# Fitting an antibody to the loops of a MazEF toxin

How do you grip a surface made largely of loops? This site mixes charged side chains and exposed backbone, which need well-placed polar partners, with prolines and leucines that offer small greasy patches. It belongs to the mRNA-degrading toxin of a Pseudonocardia MazEF toxin-antitoxin module.

Target: MSEIRRGDIRRYEPVLARPGQSLYRVVVSPDAFNQSASPIVLGLHVVDHDPGGLLAVQTGSGGWALIPSIEGVHKRRLGEIVGRLTAEEREAVDRALKAVLDLD

Starting antibody Fv: VH: QVQLQQSGPGLVKPSQTLSLTCGISGDSISSSNVIWNWLRQSPSRGLEWLGRTFYNSQWVNDYAVSMKSRITINPDTSRNQFSLQLNSVTPEDTAVYYCARIKVEQKFTGSTIKIVWGRGTLVTVSS VL: QSVLTQPPSASGTPGQRVTISCSGSSSYSALMTINWYQQVPGKPPKLLIYYNKRRASGVSDRFSGSKSGTSASLAISGLQSEDEADYYCEAQDEFLHRTVFGGGTKLTVL

Predicted complex (target, then binder):
Amino acid sequence: MSEIRRGDIRRYEPVLARPGQSLYRVVVSPDAFNQSASPIVLGLHVVDHDPGGLLAVQTGSGGWALIPSIEGVHKRRLGEIVGRLTAEEREAVDRALKAVLDLD
Amino acid sequence: QVQLQQSGPGLVKPSQTLSLTCGISGDSISSSNVIWNWLRQSPSRGLEWLGRTFYNSQWVNDYAVSMKSRITINPDTSRNQFSLQLNSVTPEDTAVYYCARIKVEQKFTGSTIKIVWGRGTLVTVSS
Amino acid sequence: QSVLTQPPSASGTPGQRVTISCSGSSSYSALMTINWYQQVPGKPPKLLIYYNKRRASGVSDRFSGSKSGTSASLAISGLQSEDEADYYCEAQDEFLHRTVFGGGTKLTVL
């Protein structure tokens, strides 16, 4: 399995999959953290439909990163890469995360 | 072609348990990516989702918050059916009850949803 | 605990465009998807729109859905007499593993 990097969009294997829930995550934590001994990275759900409004960022790979869905994701649950954020998409995700979390 | 057959009594006395069954033909209750739902509908309350069950390595149940203290949904793999039990009913529980099969095909793009409904069962709660 | 508000009624004349709104509370709307159902009296609901704007198989392109923030809309163009029915929105909850319906809108075709 390839090294986990910021901006990866990867298949996600949940412990208890619920039909209809996203099976994809985009990694948003920095690579120093992603490649540490931590069993967890930070990720967002990637959904296959436009949620409407400013709470999602469309990716060129065809999914939408759902900004409020930020969570810890266990590394062993991440599988193959299905896409990557472009530089522009990563900047959009960063701006949206700052806004949702009220960061400056 | 998937079909759902609902059965159960149409009249239940207050304080008793409402019990309904939904039989499944053309599919297995253990099918992946399928959710088995109970809903109800009354003139005063409209359409309400009550809860669901589905199989993914184990059986999972989700219930509406308002119903959680009174509801049980049980899958029965040997009979290929699932049931609804609603305890301590009152006249406000009078409604048409529906079972429904929701199949979700999750993809990276272009996910789809398909629904098959039972015909509905009117349950009247009255003395 | 209804978190979805629909107008109780709507009306139009044949050939017109009608919209039906569905508004949710702010706290959970970003993570929920909206589906739309049509119900003709005496029958179970029929899925029209899922995932905010995706039409179900066999549904006329006169029906369209949209969502912006906490508000969603079902639009019916070229209104026909058979469109007279009850219409329900439904929000699916990705994180709370629950679903909720709006109160319904009775559409009358004049």

Every structure and outcome here is computed, and nothing has been measured. H: and L: mark the antibody's heavy and light chains, each numbered sequentially, while unprefixed residues are the target's. Each round mutates the baseline, the best design so far.

## Round 1

Q: L:Leu31, in CDR-L1, rests against Pro68. What's the verdict on L:Leu31 to Asp?

A: Strongly unfavourable, with much weaker predicted binding. No reliable pose emerges. A carboxylate is probably a poor neighbour for proline's nonpolar ring.

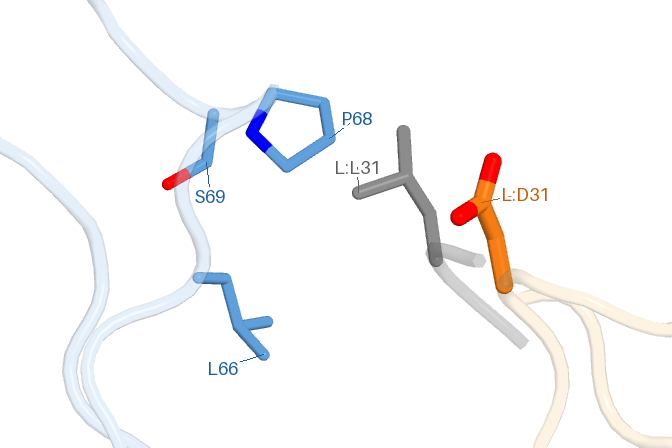
L:Leu31 to Asp beside Leu66, Pro68 and Ser69, with the old side chain gray, the new one orange and the target blue. In every panel, a dashed line is a polar contact in that particular model; only those that persist from model to model count as bonds in the text.

## Round 2

Q: H:Val104, in CDR-H3, touches Pro19 and Gly20, while L:Gln92 has no lasting contact. True or false: H:Val104 to Phe with L:Gln92 to Asn would outperform the baseline.

A: True, predicted binding improves, and both mutations carry forward. H:Phe104 covers the same residues, and L:Asn92 stays unengaged. Nearby, H:Gln106 trades its Leu23 contact for a hydrogen bond to Gly20's backbone. A better fit along this loop may help, though neither mutation is tested alone.

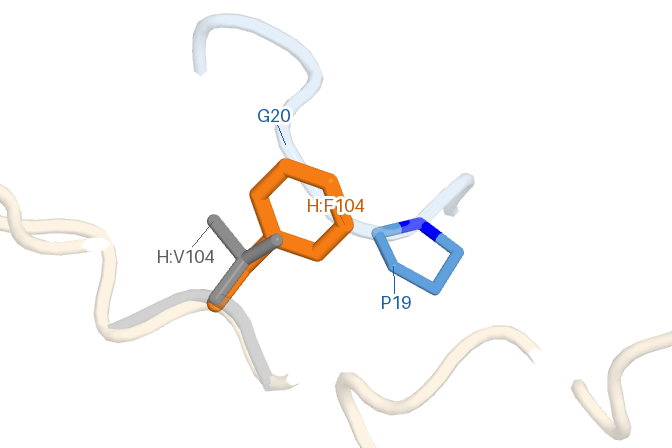
H:Val104 to Phe beside Pro19 and Gly20.

## Round 3

Q: H:Ile35 sits against Pro19, and L:Tyr51 against His49. Does H:Ile35 to Phe with L:Tyr51 to His undermine the baseline?

A: Yes, modelled binding weakens. Both replacements keep their partners, but Asp48 loses its backbone hydrogen bond from H:Gly110 and its salt bridge with L:Arg54. Those indirect losses may explain the drop.

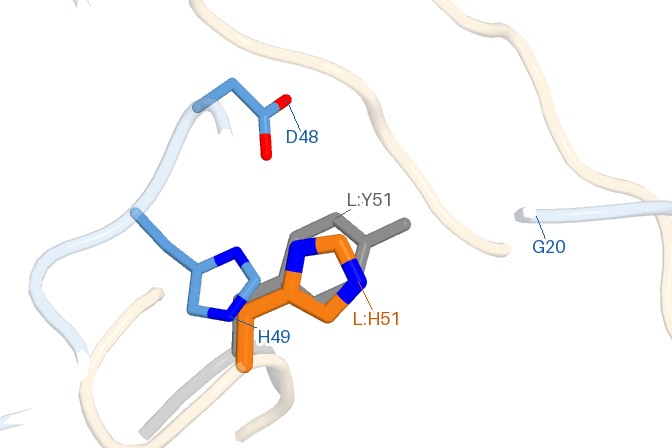
L:Tyr51 to His near Gly20, Asp48 and His49.

## Round 4

Q: H:Phe104 covers Pro19 and Gly20, and H:Ser111 hydrogen-bonds to Asp48 through both backbone and side chain. Would H:Phe104 to Leu with H:Ser111 to Leu leave predicted binding unaffected?

A: No, it falls sharply, and the model finds no convincing pose. Leucine lacks the hydroxyl that suits Asp48, a plausible cause, although both mutations could contribute.

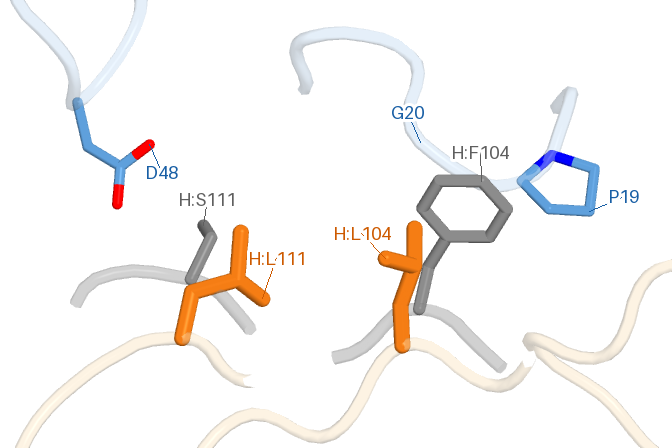
H:Phe104 to Leu and H:Ser111 to Leu, overlaid on the earlier pose beside Pro19, Gly20 and Asp48.

## Round 5

Q: H:Gln58 grazes Leu16, and H:Phe108 nestles among Ile9, Tyr24, Ser61, Gly62 and Val82. L:Tyr51 meets His49, and L:Phe95 meets Ser69. What's the verdict on H:Gln58 to Tyr, H:Phe108 to Gly, L:Tyr51 to Leu and L:Phe95 to Pro?

A: Very unfavourable for predicted binding, with no dependable pose. Three contacting aromatic rings vanish at once, probably sacrificing substantial packing, but the blame cannot be divided.

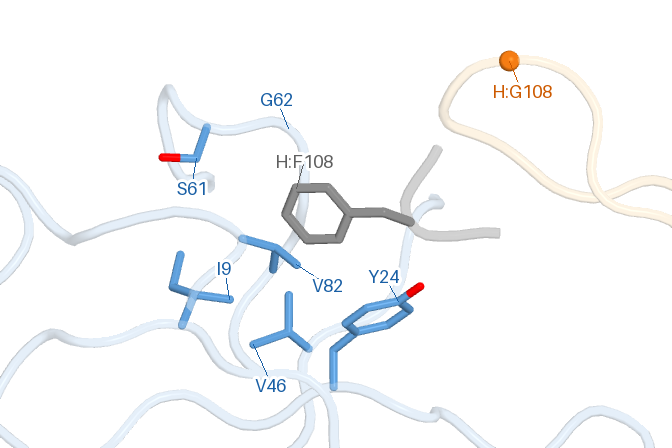
H:Phe108 to Gly, overlaid on the earlier pose among Ile9, Tyr24, Ser61 and Val82.

## Round 6

Q: H:Phe54, in CDR-H2, lies against Arg18 and Pro19. True or false: H:Phe54 to Leu would beat the baseline.

A: False, it is predicted to underperform. Leucine reaches both residues, but H:Gln106 loses its bond to Gly20. The changed shape may subtly shift how this loop sits.

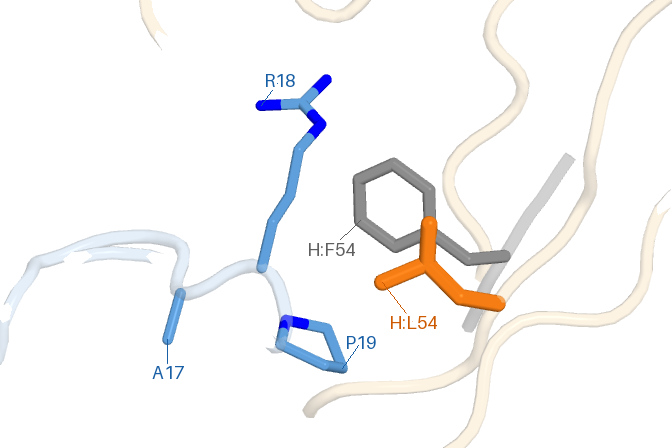
H:Phe54 to Leu beside Ala17, Arg18 and Pro19.

## Round 7

Q: H:Ile35 contacts Pro19, and H:Ser111 bonds twice to Asp48. Does H:Ile35 to Leu with H:Ser111 to Asp undermine the baseline?

A: Yes, computed binding suffers badly. H:Leu35 still meets Pro19. H:Asp111 keeps the backbone bond but replaces the hydroxyl with a negative charge beside Asp48, making repulsion the likely culprit.

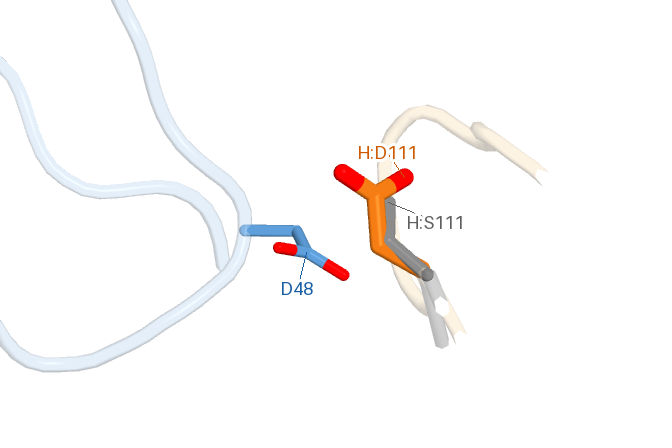
H:Ser111 to Asp beside Asp48.

## Round 8

Q: L:Glu94, in CDR-L3, only brushes Gln21 in the baseline. Would L:Glu94 to Tyr leave predicted binding unaffected?

A: No, it rises, and this becomes the baseline. Tyrosine fits against Gln21, His45, Val47 and Leu66, and hydrogen-bonds to His45 and Ser22's backbone. A ring with a polar tip seems well suited to this mixed pocket. H:Gln106 also regains Leu23 and L:Phe95 reaches Pro68, despite losses elsewhere, including the salt bridge from L:Lys53 to Asp50.

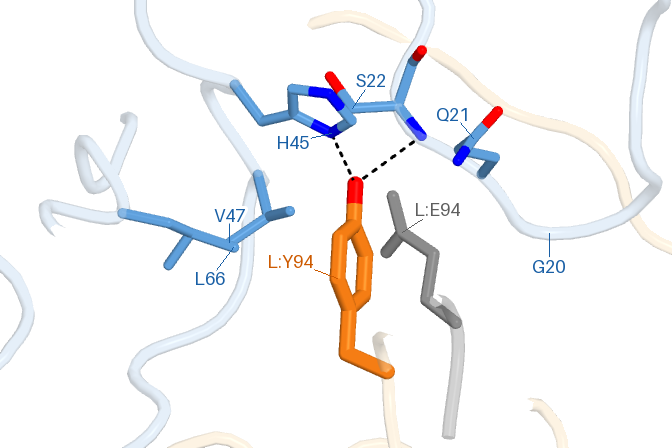
L:Glu94 to Tyr among Gln21, Ser22, His45, Val47 and Leu66.

## Round 9

Q: H:Asn56 touches Leu16 and Ala17, bonding to the latter's backbone, and H:Gly110's backbone bonds to Asp48. L:Ala30 skims Pro51, Gly52 and Gly53, and L:Asn52 bonds to Asp50's backbone. What's the verdict on H:Asn56 to Phe, H:Gly110 to Lys, L:Ala30 to Trp and L:Asn52 to Val?

A: Unfavourable, with weaker modelled binding. H:Phe56 adds Val15, L:Trp30 finds Leu55, and H:Lys110 keeps the backbone bond without forming a salt bridge. However, H:Phe56 and L:Val52 forfeit their hydrogen bonds, and the extra packing apparently cannot compensate.

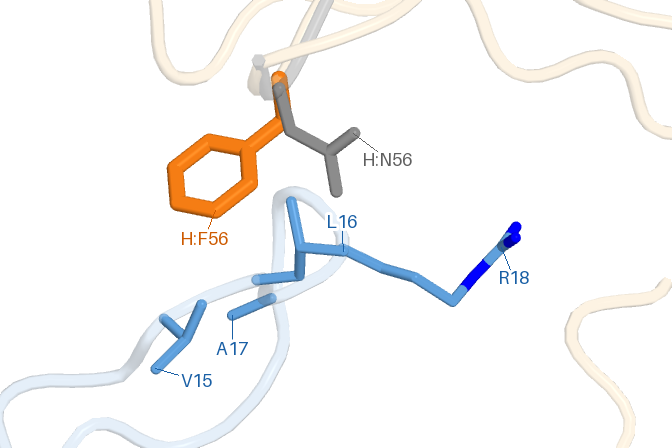
H:Asn56 to Phe beside Val15, Leu16, Ala17 and Arg18.

## Round 10

Q: H:Asn56 bonds to Ala17, H:Gly110 bonds to Asp48, L:Tyr28 has no stable contact, and L:Tyr94 fills the His45 pocket. True or false: H:Asn56 to Ile, H:Gly110 to Ala, L:Tyr28 to Leu and L:Tyr94 to Trp would together outperform the baseline.

A: False, predicted binding is far weaker and the pose uncertain. Tryptophan is bulkier than tyrosine and lacks its hydroxyl, so it may not fit, though the other mutations cloud the picture.

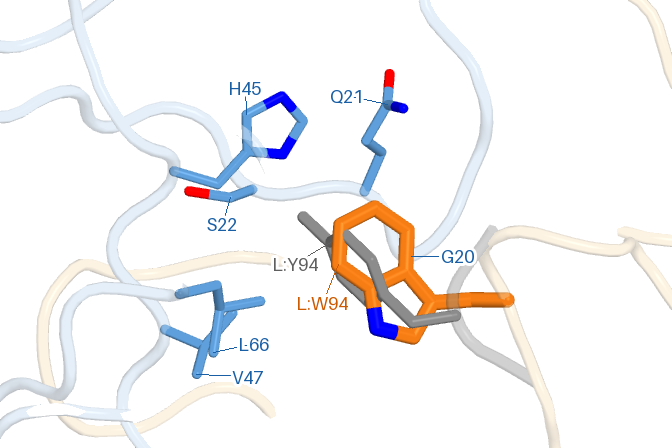
L:Tyr94 to Trp, overlaid on the earlier pose among Gln21, Ser22, His45, Val47 and Leu66.

## Round 11

Q: H:Phe104 leans on Pro19 and Gly20, while H:Lys107 grazes Tyr24 and Asp48. Does H:Phe104 to Thr with H:Lys107 to Gly undermine the baseline?

A: Yes, severely, according to the prediction. H:Thr104 exchanges packing for a hydrogen bond to Gly20's backbone, and H:Gly107 remains peripheral. These contacts don't explain so large a fall. Glycine may make CDR-H3 too flexible.

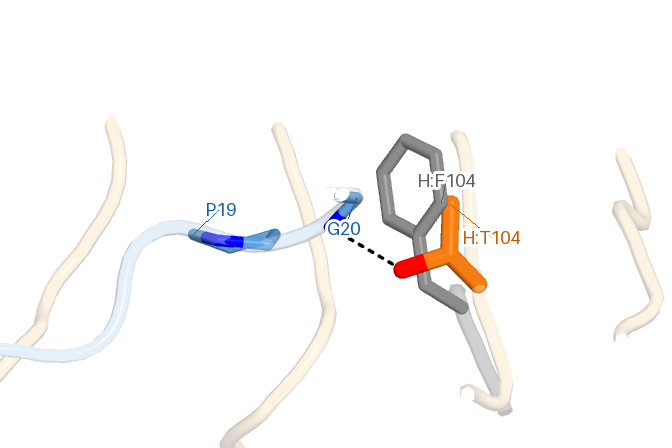
H:Phe104 to Thr beside Pro19 and Gly20.

## Round 12

Q: H:Gln106 touches Gly20 and Leu23, bonding to Gly20's backbone. H:Phe108 contacts Ile9, Tyr24, Ser61 and Val82, with a backbone bond to Tyr24. Would H:Gln106 to Arg with H:Phe108 to Leu leave predicted binding unaffected?

A: No, it drops. H:Arg106 keeps its packing and bonds to Arg18's backbone instead. H:Leu108 retains only Tyr24 and Val82 and loses the backbone bond, suggesting that it underfills this patch.

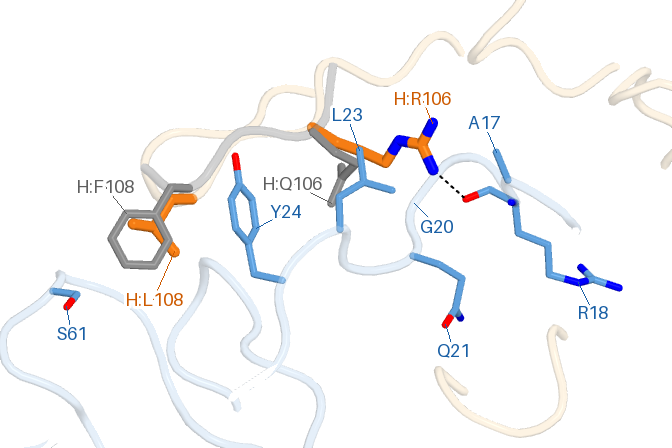
H:Gln106 to Arg and H:Phe108 to Leu near Arg18, Gly20, Leu23, Tyr24 and Ser61.

## Round 13

Q: H:Ile35, H:Phe54 and H:Phe104 surround Pro19, the latter two also touching Arg18 and Gly20 respectively. H:Phe108 occupies the Tyr24 patch. What's the verdict on H:Ile35 to Leu, H:Phe54 to Pro, H:Phe104 to Thr and H:Phe108 to Tyr?

A: Favourable: predicted binding improves, and all four carry forward. H:Leu35 keeps Pro19, H:Thr104 bonds to Gly20's backbone, and H:Tyr108 preserves the old ring's contacts except Ile9.

H:Pro54 hardly reaches the target, but CDR-H2 engages differently. H:Asn56 releases Ala17, H:Gln58 meets Leu16, H:Trp59 contacts both, and H:Arg52 no longer crowds the like-charged Arg18. That rearrangement may drive the gain, though no mutation is isolated. With H:Leu35 and H:Thr104 tolerated here, suspicion in rounds 7 and 11 falls more heavily on their partners.

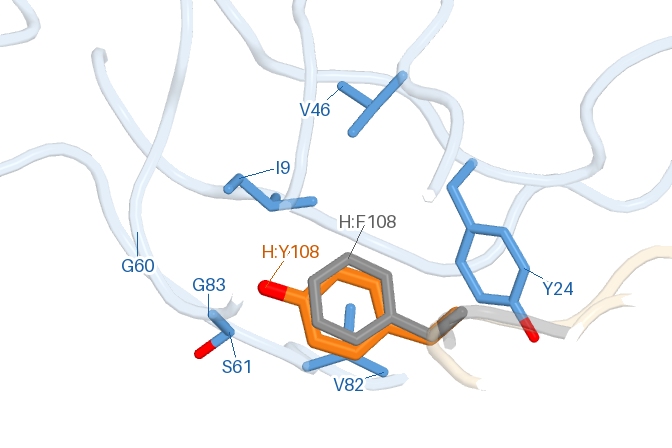
H:Phe108 to Tyr among Ile9, Tyr24, Ser61 and Val82.

## Round 14

Q: H:Asn33, in CDR-H1, just brushes Pro19. True or false: H:Asn33 to Ser would outperform the baseline.

A: False, the two roughly tie in predicted binding, so the baseline stays. Serine is equally marginal, suggesting little depends on this contact.

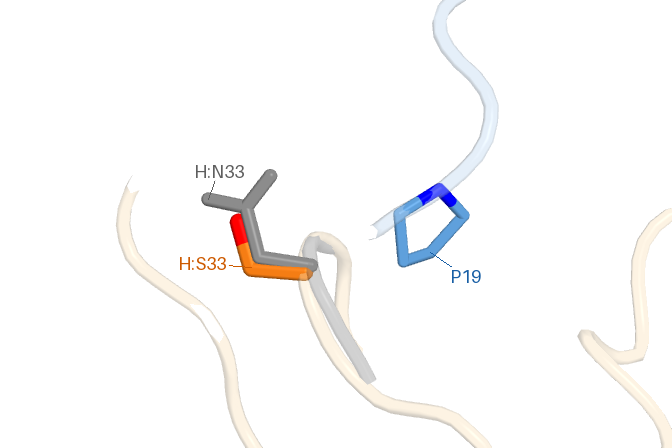
H:Asn33 to Ser near Pro19.

## What this target wants

The best design comes from round 13, with a confidently modelled interface and much better predicted binding than the start. It carries H:Leu35, H:Pro54, H:Thr104, H:Tyr108, L:Asn92 and L:Tyr94.

Final sequence: VH: QVQLQQSGPGLVKPSQTLSLTCGISGDSISSSNVLWNWLRQSPSRGLEWLGRTPYNSQWVNDYAVSMKSRITINPDTSRNQFSLQLNSVTPEDTAVYYCARIKTEQKYTGSTIKIVWGRGTLVTVSS VL: QSVLTQPPSASGTPGQRVTISCSGSSSYSALMTINWYQQVPGKPPKLLIYYNKRRASGVSDRFSGSKSGTSASLAISGLQSEDEADYYCEANDYFLHRTVFGGGTKLTVL

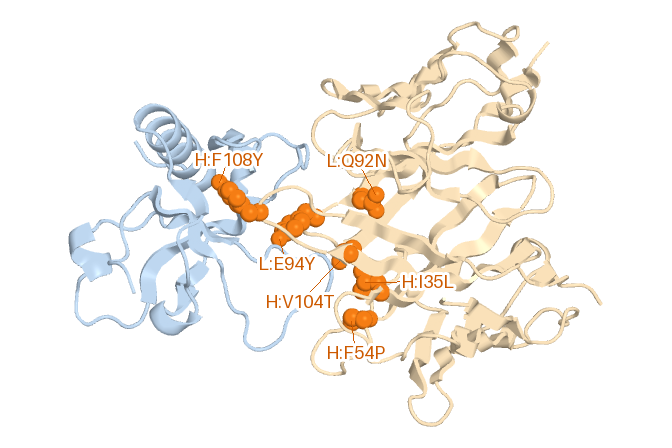
The final complex, with the target pale blue, the binder pale orange and mutated side chains as orange spheres.

The predictions favour aromatic rings in two places: L:Tyr94, which both packs and hydrogen-bonds in the His45 pocket, and H:Tyr108 or H:Phe108 against Tyr24 and Val82. Around Asp48 and Asp50, they favour hydrogen-bond donors: the small H:Ser111, H:Gly110's backbone, L:Asn52 and the positively charged L:Arg54.

Along the loop from Leu16 to Gly20, the favoured design combines packing from H:Leu35, H:Trp59 and H:Gln106 with H:Thr104's hydrogen bond and a salt bridge from H:Asp62 to Arg18.

The models argue against acidic residues facing Pro68 or Asp48. More tentatively, since the mutations come bundled, they discourage shrinking H:Tyr108, enlarging L:Tyr94, replacing H:Lys107 with glycine, or giving up the hydrogen bonds to Asp48 and Asp50 for greasy bulk.